Biochemist: The target is a bacterial DNA-binding protein of the MmcQ/YjbR family: MSNKIIDDVRAWGLTLPGAHLKSPWPEHSDLAVNDKTFAYLSTGDAFRMSVKLRFTSEVALDLPFATPTAYGLGKSGWVTFEPEDRSIPDLKQLREWVEESYRAQAPKKLVKELDARD

The starting design is an antibody Fv: VH: QVQLVQSGAEVKKPGASVKVSCKASGYTFTDYLMHWVRQAPGQGLEWMGYINPGDGRTKYAQNFQDRVTMTRDTSISTAYMELSRLRSDDTAVYYCARMPIDFDKMIGRVYWGQGTTVTVSS VL: DIVMSQSPSSLSASVGDRVTITCKSSQSIYMRTFSIYLLAWYQQKPGKSPKLLIYWANKLASGVPDRFSGSGSGTDFTLTISSLQPEDFATYYCQQWYDGFTFGQGTKLEIK

Predicted complex (target, then binder):
């Protein structure tokens, strides 16, 4: 069974310019742009999301379900969120984190395209 | 071809500092963590720390936290490790090693420099 | 820092023997995002830089003979050489890739 909130985040992330799915691992469906992953999203019923937060990582890491991403990625701003179902942030917050990560990973041309949607 | 070429051997006195360079070629320098590892004569491998060349952020092993500085110059694809307040037990071969930053590079490869011998003697 | 404890520190074996080397982490090195253990095994011969044998606990690195295999459960990991060859006499290290990339103390494998 998939997590409905993660499914919503994945679907929304695909609306970002040039976004596509990438499955480099078994049972993964992650968000990428120009073949560079900007969100690792769980596919099971548990919520698990890892995103690159250049600007908000320190604030995000104050949350009890947020940890620096393993493999040294935390030093590059990657944060892993593993909230219990009751603690999952609202969809607006999740989208803001995903967009911040997209802006960190995407080519400048695609970021400009996103900005033009204002 | 991925290559990591390190600076030459150094002889230092106790209390001095040493700065070892590692010039990278054959790949995008800012895409991979650069690690520093040392090995004293007859001893095991000791991880010292890493630098992310993309943003300059570092993590140091606890034992080196107060004496090591890792930096890089992206214009010449070169990483540096500086160890201060040298002691005789810092005599070792110092290696740089490249590891992937993200999982989009799903190749299980680690590339090593040739090593730099640093001798600390009074 | 995560402490990696290897055993034995040394062993003697003959060509053709099955050899196992163990490594224990002081905390979990399991990355739930990818369902993998972030553990590597290296072989090092005198005067040479280390050579990656196994990554993610059980994946064989490119060019490494299939007599090498890795396994792990919880915090305990094993490198196995199924039929020892003359070129396998070396020192072996585990390394965690979870946080701080620390090594085990090493296991010297000697010819009997």

How does it sit?

Structural biologist: Every structure and effect here comes from a predictive model's assessment of the interface, not from measurement. Numbering runs sequentially along each chain.

The Fv gathers around two aromatic loop residues of the target. Tyr71 meets heavy Pro100 and Phe103 and light Leu38, Trp97, Tyr98 and Phe101. Trp25 meets heavy Phe103 and Met106 and light Phe34, Ile36 and Trp56. Salt bridges join heavy Asp104 to target Lys22 and light Arg32 to target Glu82. This is our working design, and any mutant that beats it becomes the next reference.

Biochemist: What does heavy p.Pro100Met / light p.Arg32Tyr do?

Structural biologist: Predicted affinity decreases. The CDR-H3 proline's backbone hydrogen-bonds to target Tyr71, while the CDR-L1 arginine engages target Arg48 and Glu82. Tyrosine cannot keep the salt bridge, and methionine may loosen the loop, but the mutant cannot be placed reliably.

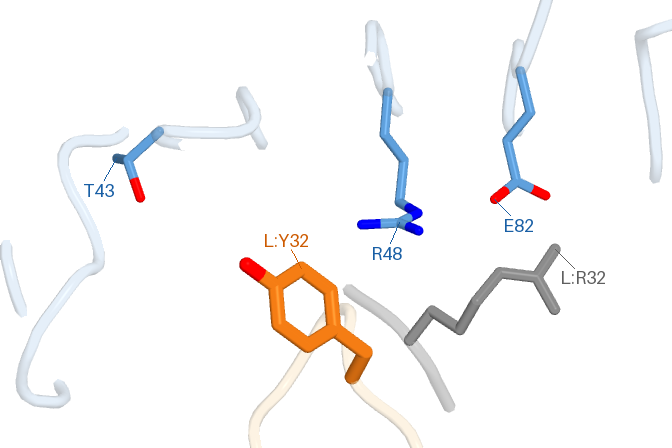
Light p.Arg32Tyr, with the old side chain gray, the new one orange, and target Thr43, Arg48 and Glu82 blue. In every panel, a dashed line is a polar contact in that particular model; the text goes by what most predictions agree on, which may be fewer bonds.

Biochemist: And heavy p.Ile101Val / light p.Thr33Met?

Structural biologist: A predicted gain, so this becomes the working design. Light Met33 keeps threonine's backbone hydrogen bond to target His28 and contact with Tyr40, and adds packing against His28, Arg48 and Met49. Heavy Ile101 only grazes target Tyr71 and Leu73, whereas valine's backbone bonds to Tyr71. Light Arg32 loses its backbone bond to target Arg48. Methionine's reach plausibly helps, though either mutation could be responsible.

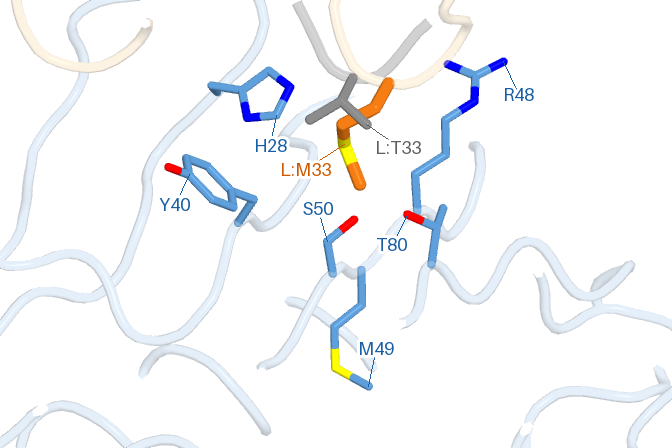
Light p.Thr33Met among target His28, Tyr40, Arg48, Met49 and Ser50.

Biochemist: What about heavy p.Met106Trp / p.Ile107Thr?

Structural biologist: Predicted affinity increases, and both are carried forward. Heavy Met106 lies against target Pro24 and Trp25, yet tryptophan makes no lasting contact, nor does either residue at heavy 107. Heavy Met99 takes over from Pro100 in packing against target Tyr71. These contacts don't explain the gain.

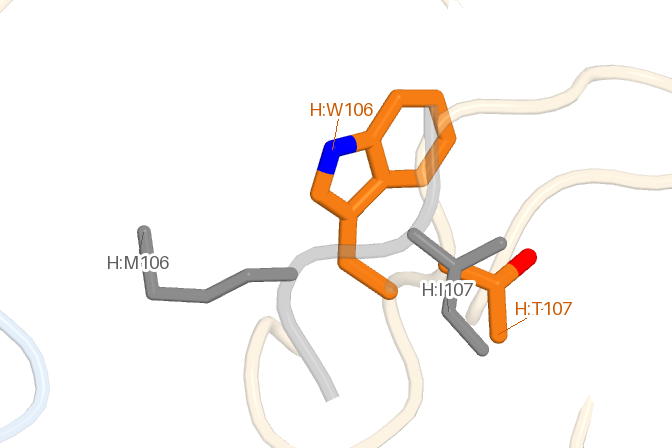
Heavy p.Met106Trp / p.Ile107Thr, with the old binder laid onto the new pose and no target residue close enough to draw.

Biochemist: How does heavy p.Phe103Leu / light p.Phe101Gly fare?

Structural biologist: It brings a large predicted loss. Leucine still touches target Trp25 and Tyr71, but glycine gives up the CDR-L3 ring's contact with Tyr71. Heavy Arg57 gains packing against target Lys75, and light Met33 shifts from target Arg48 to Ser50 and Thr69. Removing two rings probably leaves Tyr71 poorly enclosed.

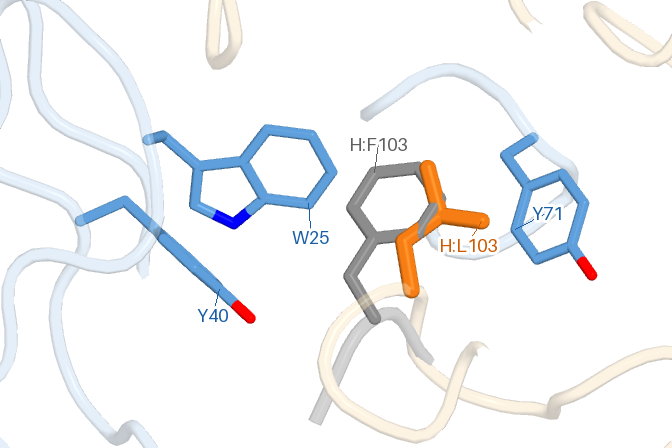
Heavy p.Phe103Leu beside target Trp25, Tyr40 and Tyr71.

Biochemist: And heavy p.Pro100Tyr / light p.Met33Tyr?

Structural biologist: Predicted affinity decreases sharply, with no trustworthy pose. In the working design, the proline's backbone bonds to target Tyr71, and the methionine fits against target His28, Tyr40, Leu41, Arg48 and Met49. A bulky ring may fit badly at either site.

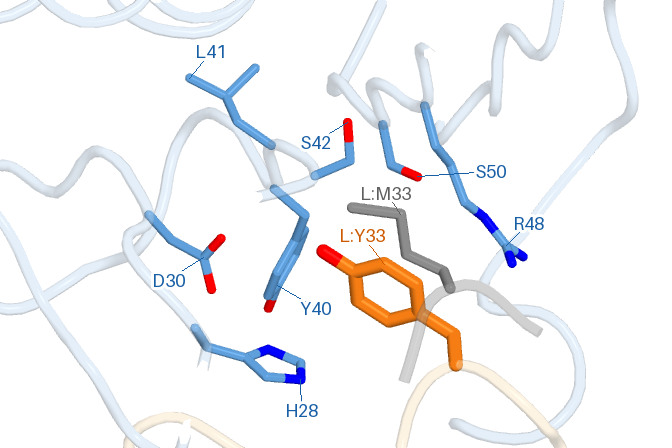
Light p.Met33Tyr near target His28, Tyr40, Leu41 and Arg48.

Biochemist: What happens with heavy p.Tyr50Leu / p.Phe103Arg?

Structural biologist: A large predicted loss. Heavy Tyr50, in CDR-H2, only brushes target Gly72 and Lys75 in the working design, whereas heavy Phe103 contacts both Trp25 and Tyr71. Burying a charge there could be costly, although the mutant's contacts are unresolved.

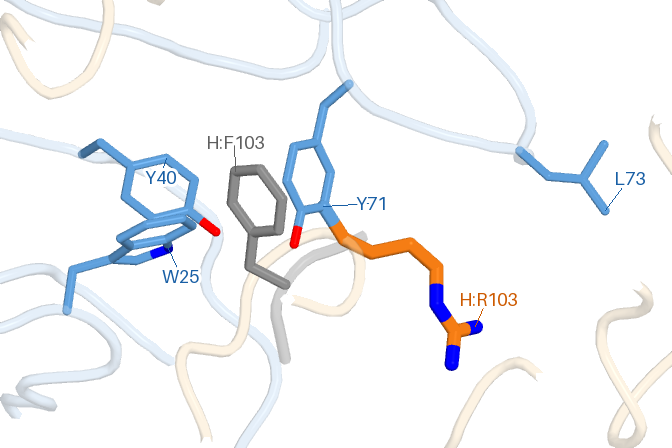
Heavy p.Phe103Arg with target Trp25, Tyr40, Tyr71 and Leu73.

Biochemist: And heavy p.Phe103Leu / p.Asp104Ser?

Structural biologist: The predicted loss is again large. Heavy Asp104 pairs with target Lys22, rests against Lys36 and hydrogen-bonds to Thr37's backbone and side chain. Short, neutral serine probably cannot sustain that network, and leucine offers the target's rings less surface. No dependable pose shows which matters more.

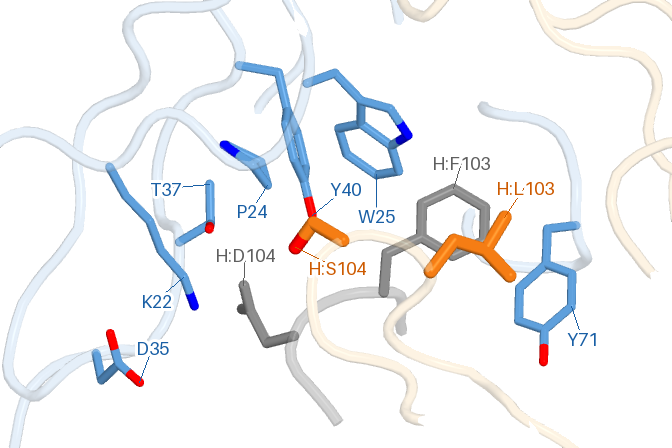
Heavy p.Phe103Leu / p.Asp104Ser laid onto the earlier pose, near target Lys22, Trp25, Thr37 and Tyr71.

Biochemist: What of heavy p.Met99Glu / light p.Phe101Ile?

Structural biologist: Predicted affinity decreases steeply. Both original side chains give target Tyr71 a nonpolar surface. Glutamate brings charge and branched isoleucine changes the shape, so I suspect that lining is spoiled, but the new arrangement is uncertain.

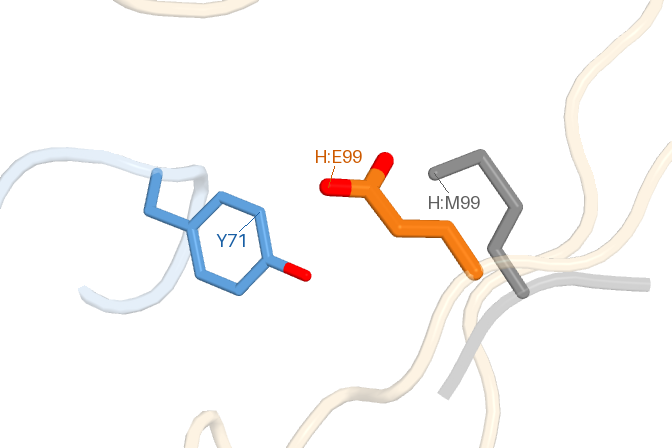
Heavy p.Met99Glu next to target Tyr71.

Biochemist: How about heavy p.Phe103Trp / light p.Phe34Gln?

Structural biologist: That gives a large predicted loss and no reliable placement. Both phenylalanines touch target Trp25, the heavy one also reaching Tyr71 and the light one His28 and Tyr40. Tryptophan may crowd this aromatic patch, while polar glutamine may cover it poorly.

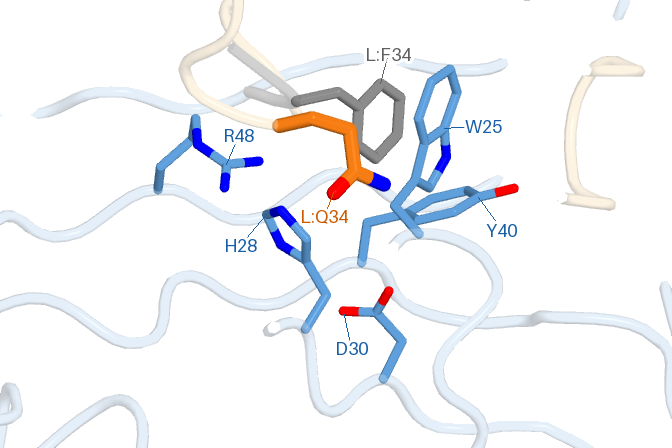
Light p.Phe34Gln near target Trp25, His28 and Tyr40.

Biochemist: And heavy p.Arg57Ser / p.Pro100Asp?

Structural biologist: Predicted affinity decreases greatly. Heavy Arg57, in CDR-H2, hydrogen-bonds to the backbone of target Lys75, probably beyond serine's reach. Aspartate removes proline's rigidity and adds charge near target Tyr71. Without a credible pose, both explanations remain guesses.

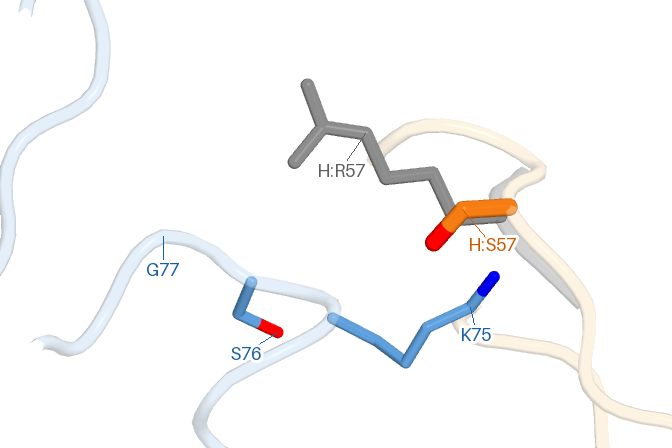
Heavy p.Arg57Ser laid onto the earlier pose, beside target Lys75, Ser76 and Gly77.

Biochemist: What does heavy p.Thr58Asp / light p.Met33Tyr give?

Structural biologist: A large predicted loss, with the pose unsettled. Heavy Thr58 hardly reaches target Lys75, while light Met33 is well packed around target Tyr40. Both mutants carrying this tyrosine fare badly, suggesting that a flexible chain fits better, though neither isolates it.

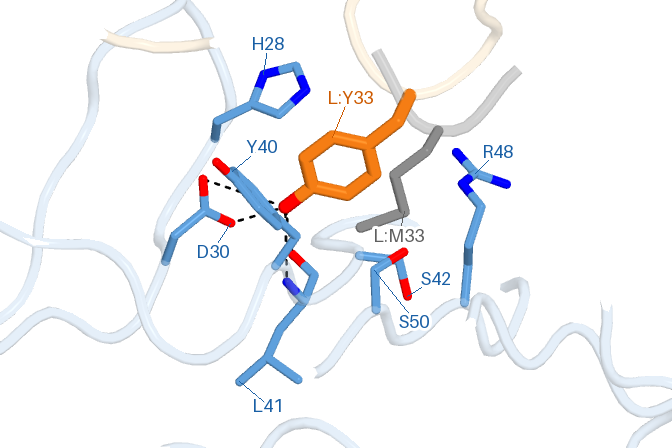
Light p.Met33Tyr among target His28, Asp30, Tyr40, Arg48 and Ser50.

Biochemist: And heavy p.Lys59Leu / light p.Phe34Leu?

Structural biologist: Predicted affinity increases, making this the working design. Heavy 59 only skims target Lys75 as either residue. Light Leu34 keeps the packing against target Trp25 and Tyr40, and trades packing against His28 for a backbone hydrogen bond to it. Light Met33 moves from target Arg48 to Ser50 and Thr69. A smaller hydrophobe may let CDR-L1 settle better, but the heavy mutation could contribute too.

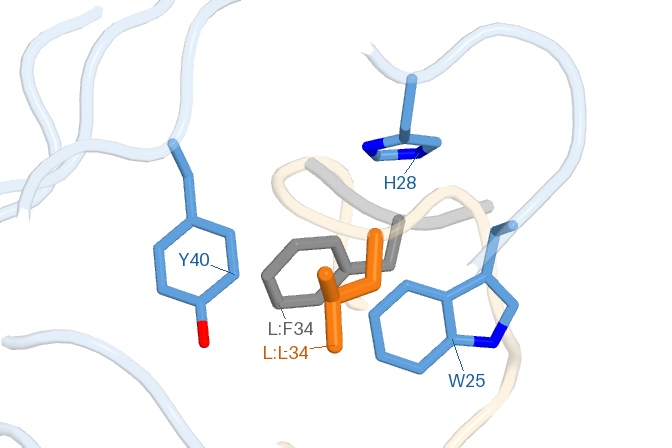
Light p.Phe34Leu with target Trp25, His28 and Tyr40.

Biochemist: How does light p.Ile36Asp / p.Phe101Trp do?

Structural biologist: It shows a large predicted loss. Light Ile36 sits at the fringe of target Trp25, and light Phe101 rests against target Tyr71. Aspartate would put charge beside one ring and tryptophan might crowd the other, though no clear pose emerges.

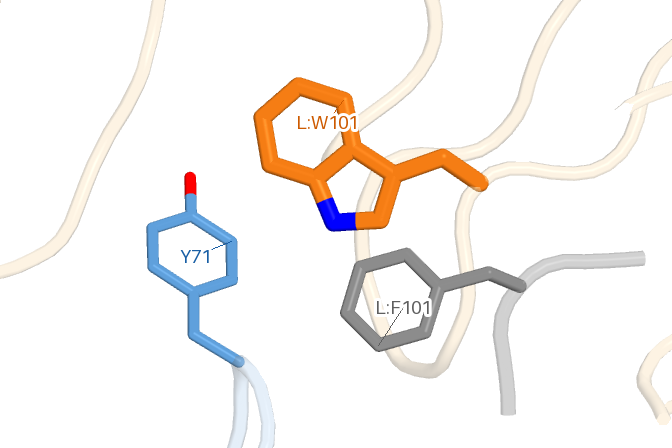
Light p.Phe101Trp beside target Tyr71.

Biochemist: And heavy p.Asp102Asn / light p.Leu34Lys?

Structural biologist: Predicted affinity decreases sharply, leaving the placement uncertain. Heavy Asp102 has only glancing contact with target Tyr71 and Leu73, though its charge might support the loop. Lysine would bring a charge where leucine covers target Trp25 and Tyr40, plausibly a poor exchange.

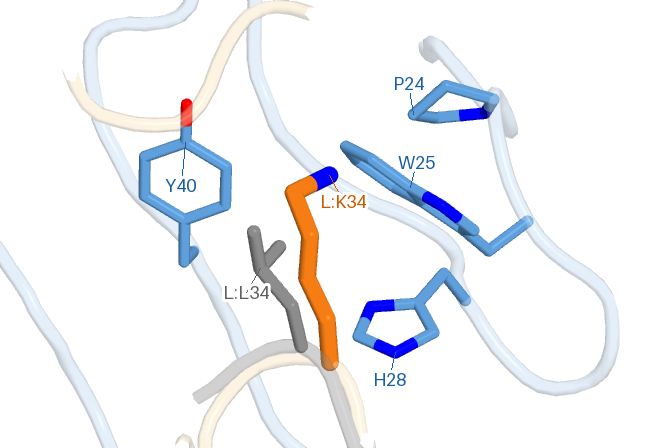
Light p.Leu34Lys laid onto the earlier pose, near target Pro24, Trp25, His28 and Tyr40.

Biochemist: What about heavy p.Phe103Leu / light p.Met31Asp?

Structural biologist: A large predicted loss. The phenylalanine spans target Trp25, Tyr71 and Leu73, and the CDR-L1 methionine covers target Ala70, whose methyl group offers aspartate no polar partner. Both hydrophobic contacts may suffer, but the mutant's geometry is too doubtful to tell.

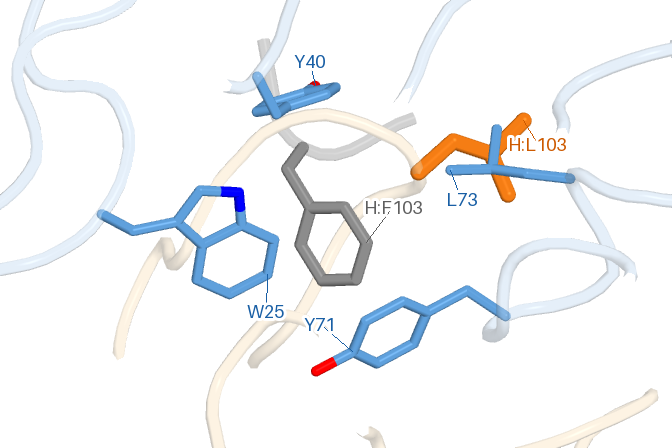
Heavy p.Phe103Leu among target Trp25, Tyr40, Tyr71 and Leu73.

Biochemist: And heavy p.Phe103Leu / light p.Leu34Phe?

Structural biologist: Predicted affinity decreases. Heavy Leu103 keeps target Trp25 and Tyr71 but misses Leu73. Light Phe34 still covers target Trp25 and Tyr40, with packing against His28 replacing the backbone bond. Heavy Asp104 loses its bond to target Thr37's backbone. Light Leu38 gains contact with target Tyr71, and light Tyr98 a backbone bond with target Gly72, apparently without compensating.

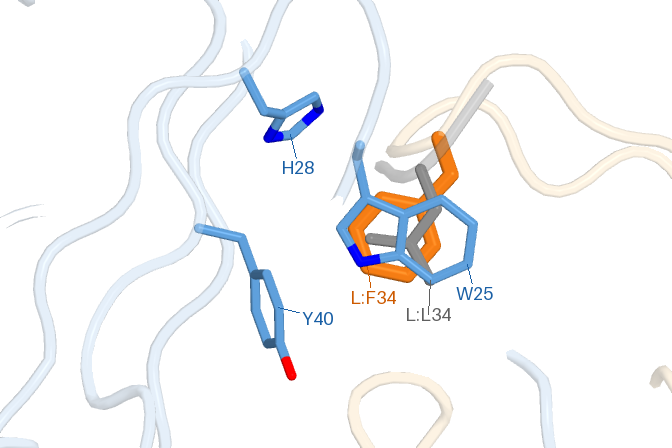
Light p.Leu34Phe beside target Trp25, His28 and Tyr40.

Biochemist: What happens with heavy p.Asp104Leu / light p.Leu34Gln?

Structural biologist: The predicted loss is large, and no pose is convincing. Leucine cannot reproduce aspartate's polar bonds to target Lys22 and Thr37, while glutamine replaces a hydrophobe against target Trp25 and Tyr40. The chemistry seems mismatched at both sites.

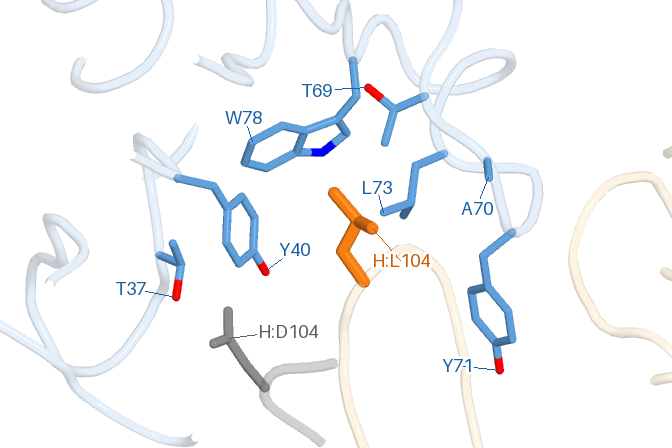
Heavy p.Asp104Leu laid onto the earlier pose, with target Thr37, Tyr40, Tyr71 and Leu73.

Biochemist: Which design ranks highest overall?

Structural biologist: The one combining heavy p.Lys59Leu / p.Ile101Val / p.Met106Trp / p.Ile107Thr with light p.Thr33Met / p.Phe34Leu. It shows a large predicted gain over the start, and its interface is modelled with moderate confidence.

Its sequence is: VH: QVQLVQSGAEVKKPGASVKVSCKASGYTFTDYLMHWVRQAPGQGLEWMGYINPGDGRTLYAQNFQDRVTMTRDTSISTAYMELSRLRSDDTAVYYCARMPVDFDKWTGRVYWGQGTTVTVSS VL: DIVMSQSPSSLSASVGDRVTITCKSSQSIYMRMLSIYLLAWYQQKPGKSPKLLIYWANKLASGVPDRFSGSGSGTDFTLTISSLQPEDFATYYCQQWYDGFTFGQGTKLEIK

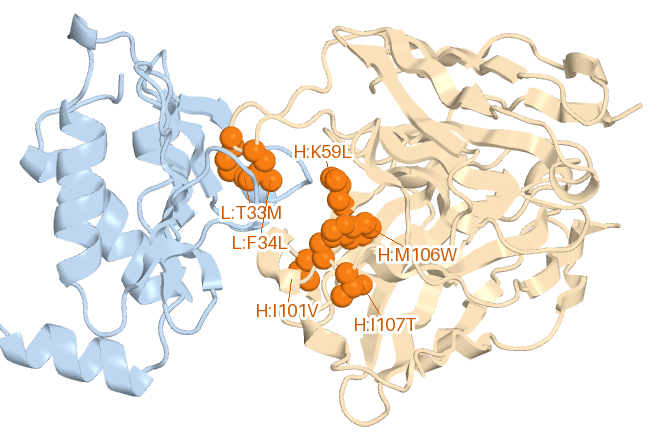
The whole final complex, with the target pale blue, the binder pale orange and side chains that differ from the start as orange spheres.

Biochemist: So what does this target want from a binder?

Structural biologist: The predictions favor a nonpolar enclosure for target Tyr71, built from heavy Met99 and Phe103 and light Trp97 and Phe101, with backbone bonds from heavy Pro100 and light Tyr98. They favor hydrophobic cover for target Trp25 from heavy Phe103 and light Leu34 and Trp56, and flexible methionines at light 31 and 33 against target Ala70 and Tyr40, respectively. Around this core, they favor matched polar partners: heavy Asp104 for target Lys22 and Thr37, light Arg32 for target Glu82, and heavy Arg57 for target Lys75's backbone.

Because the mutations come in pairs, individual preferences are inferred. Still, the predictions argue against putting charged or polar side chains in the hydrophobic patches, resizing heavy Phe103 or light Phe101, replacing heavy Pro100, placing tyrosine at light 33, or giving up either salt bridge.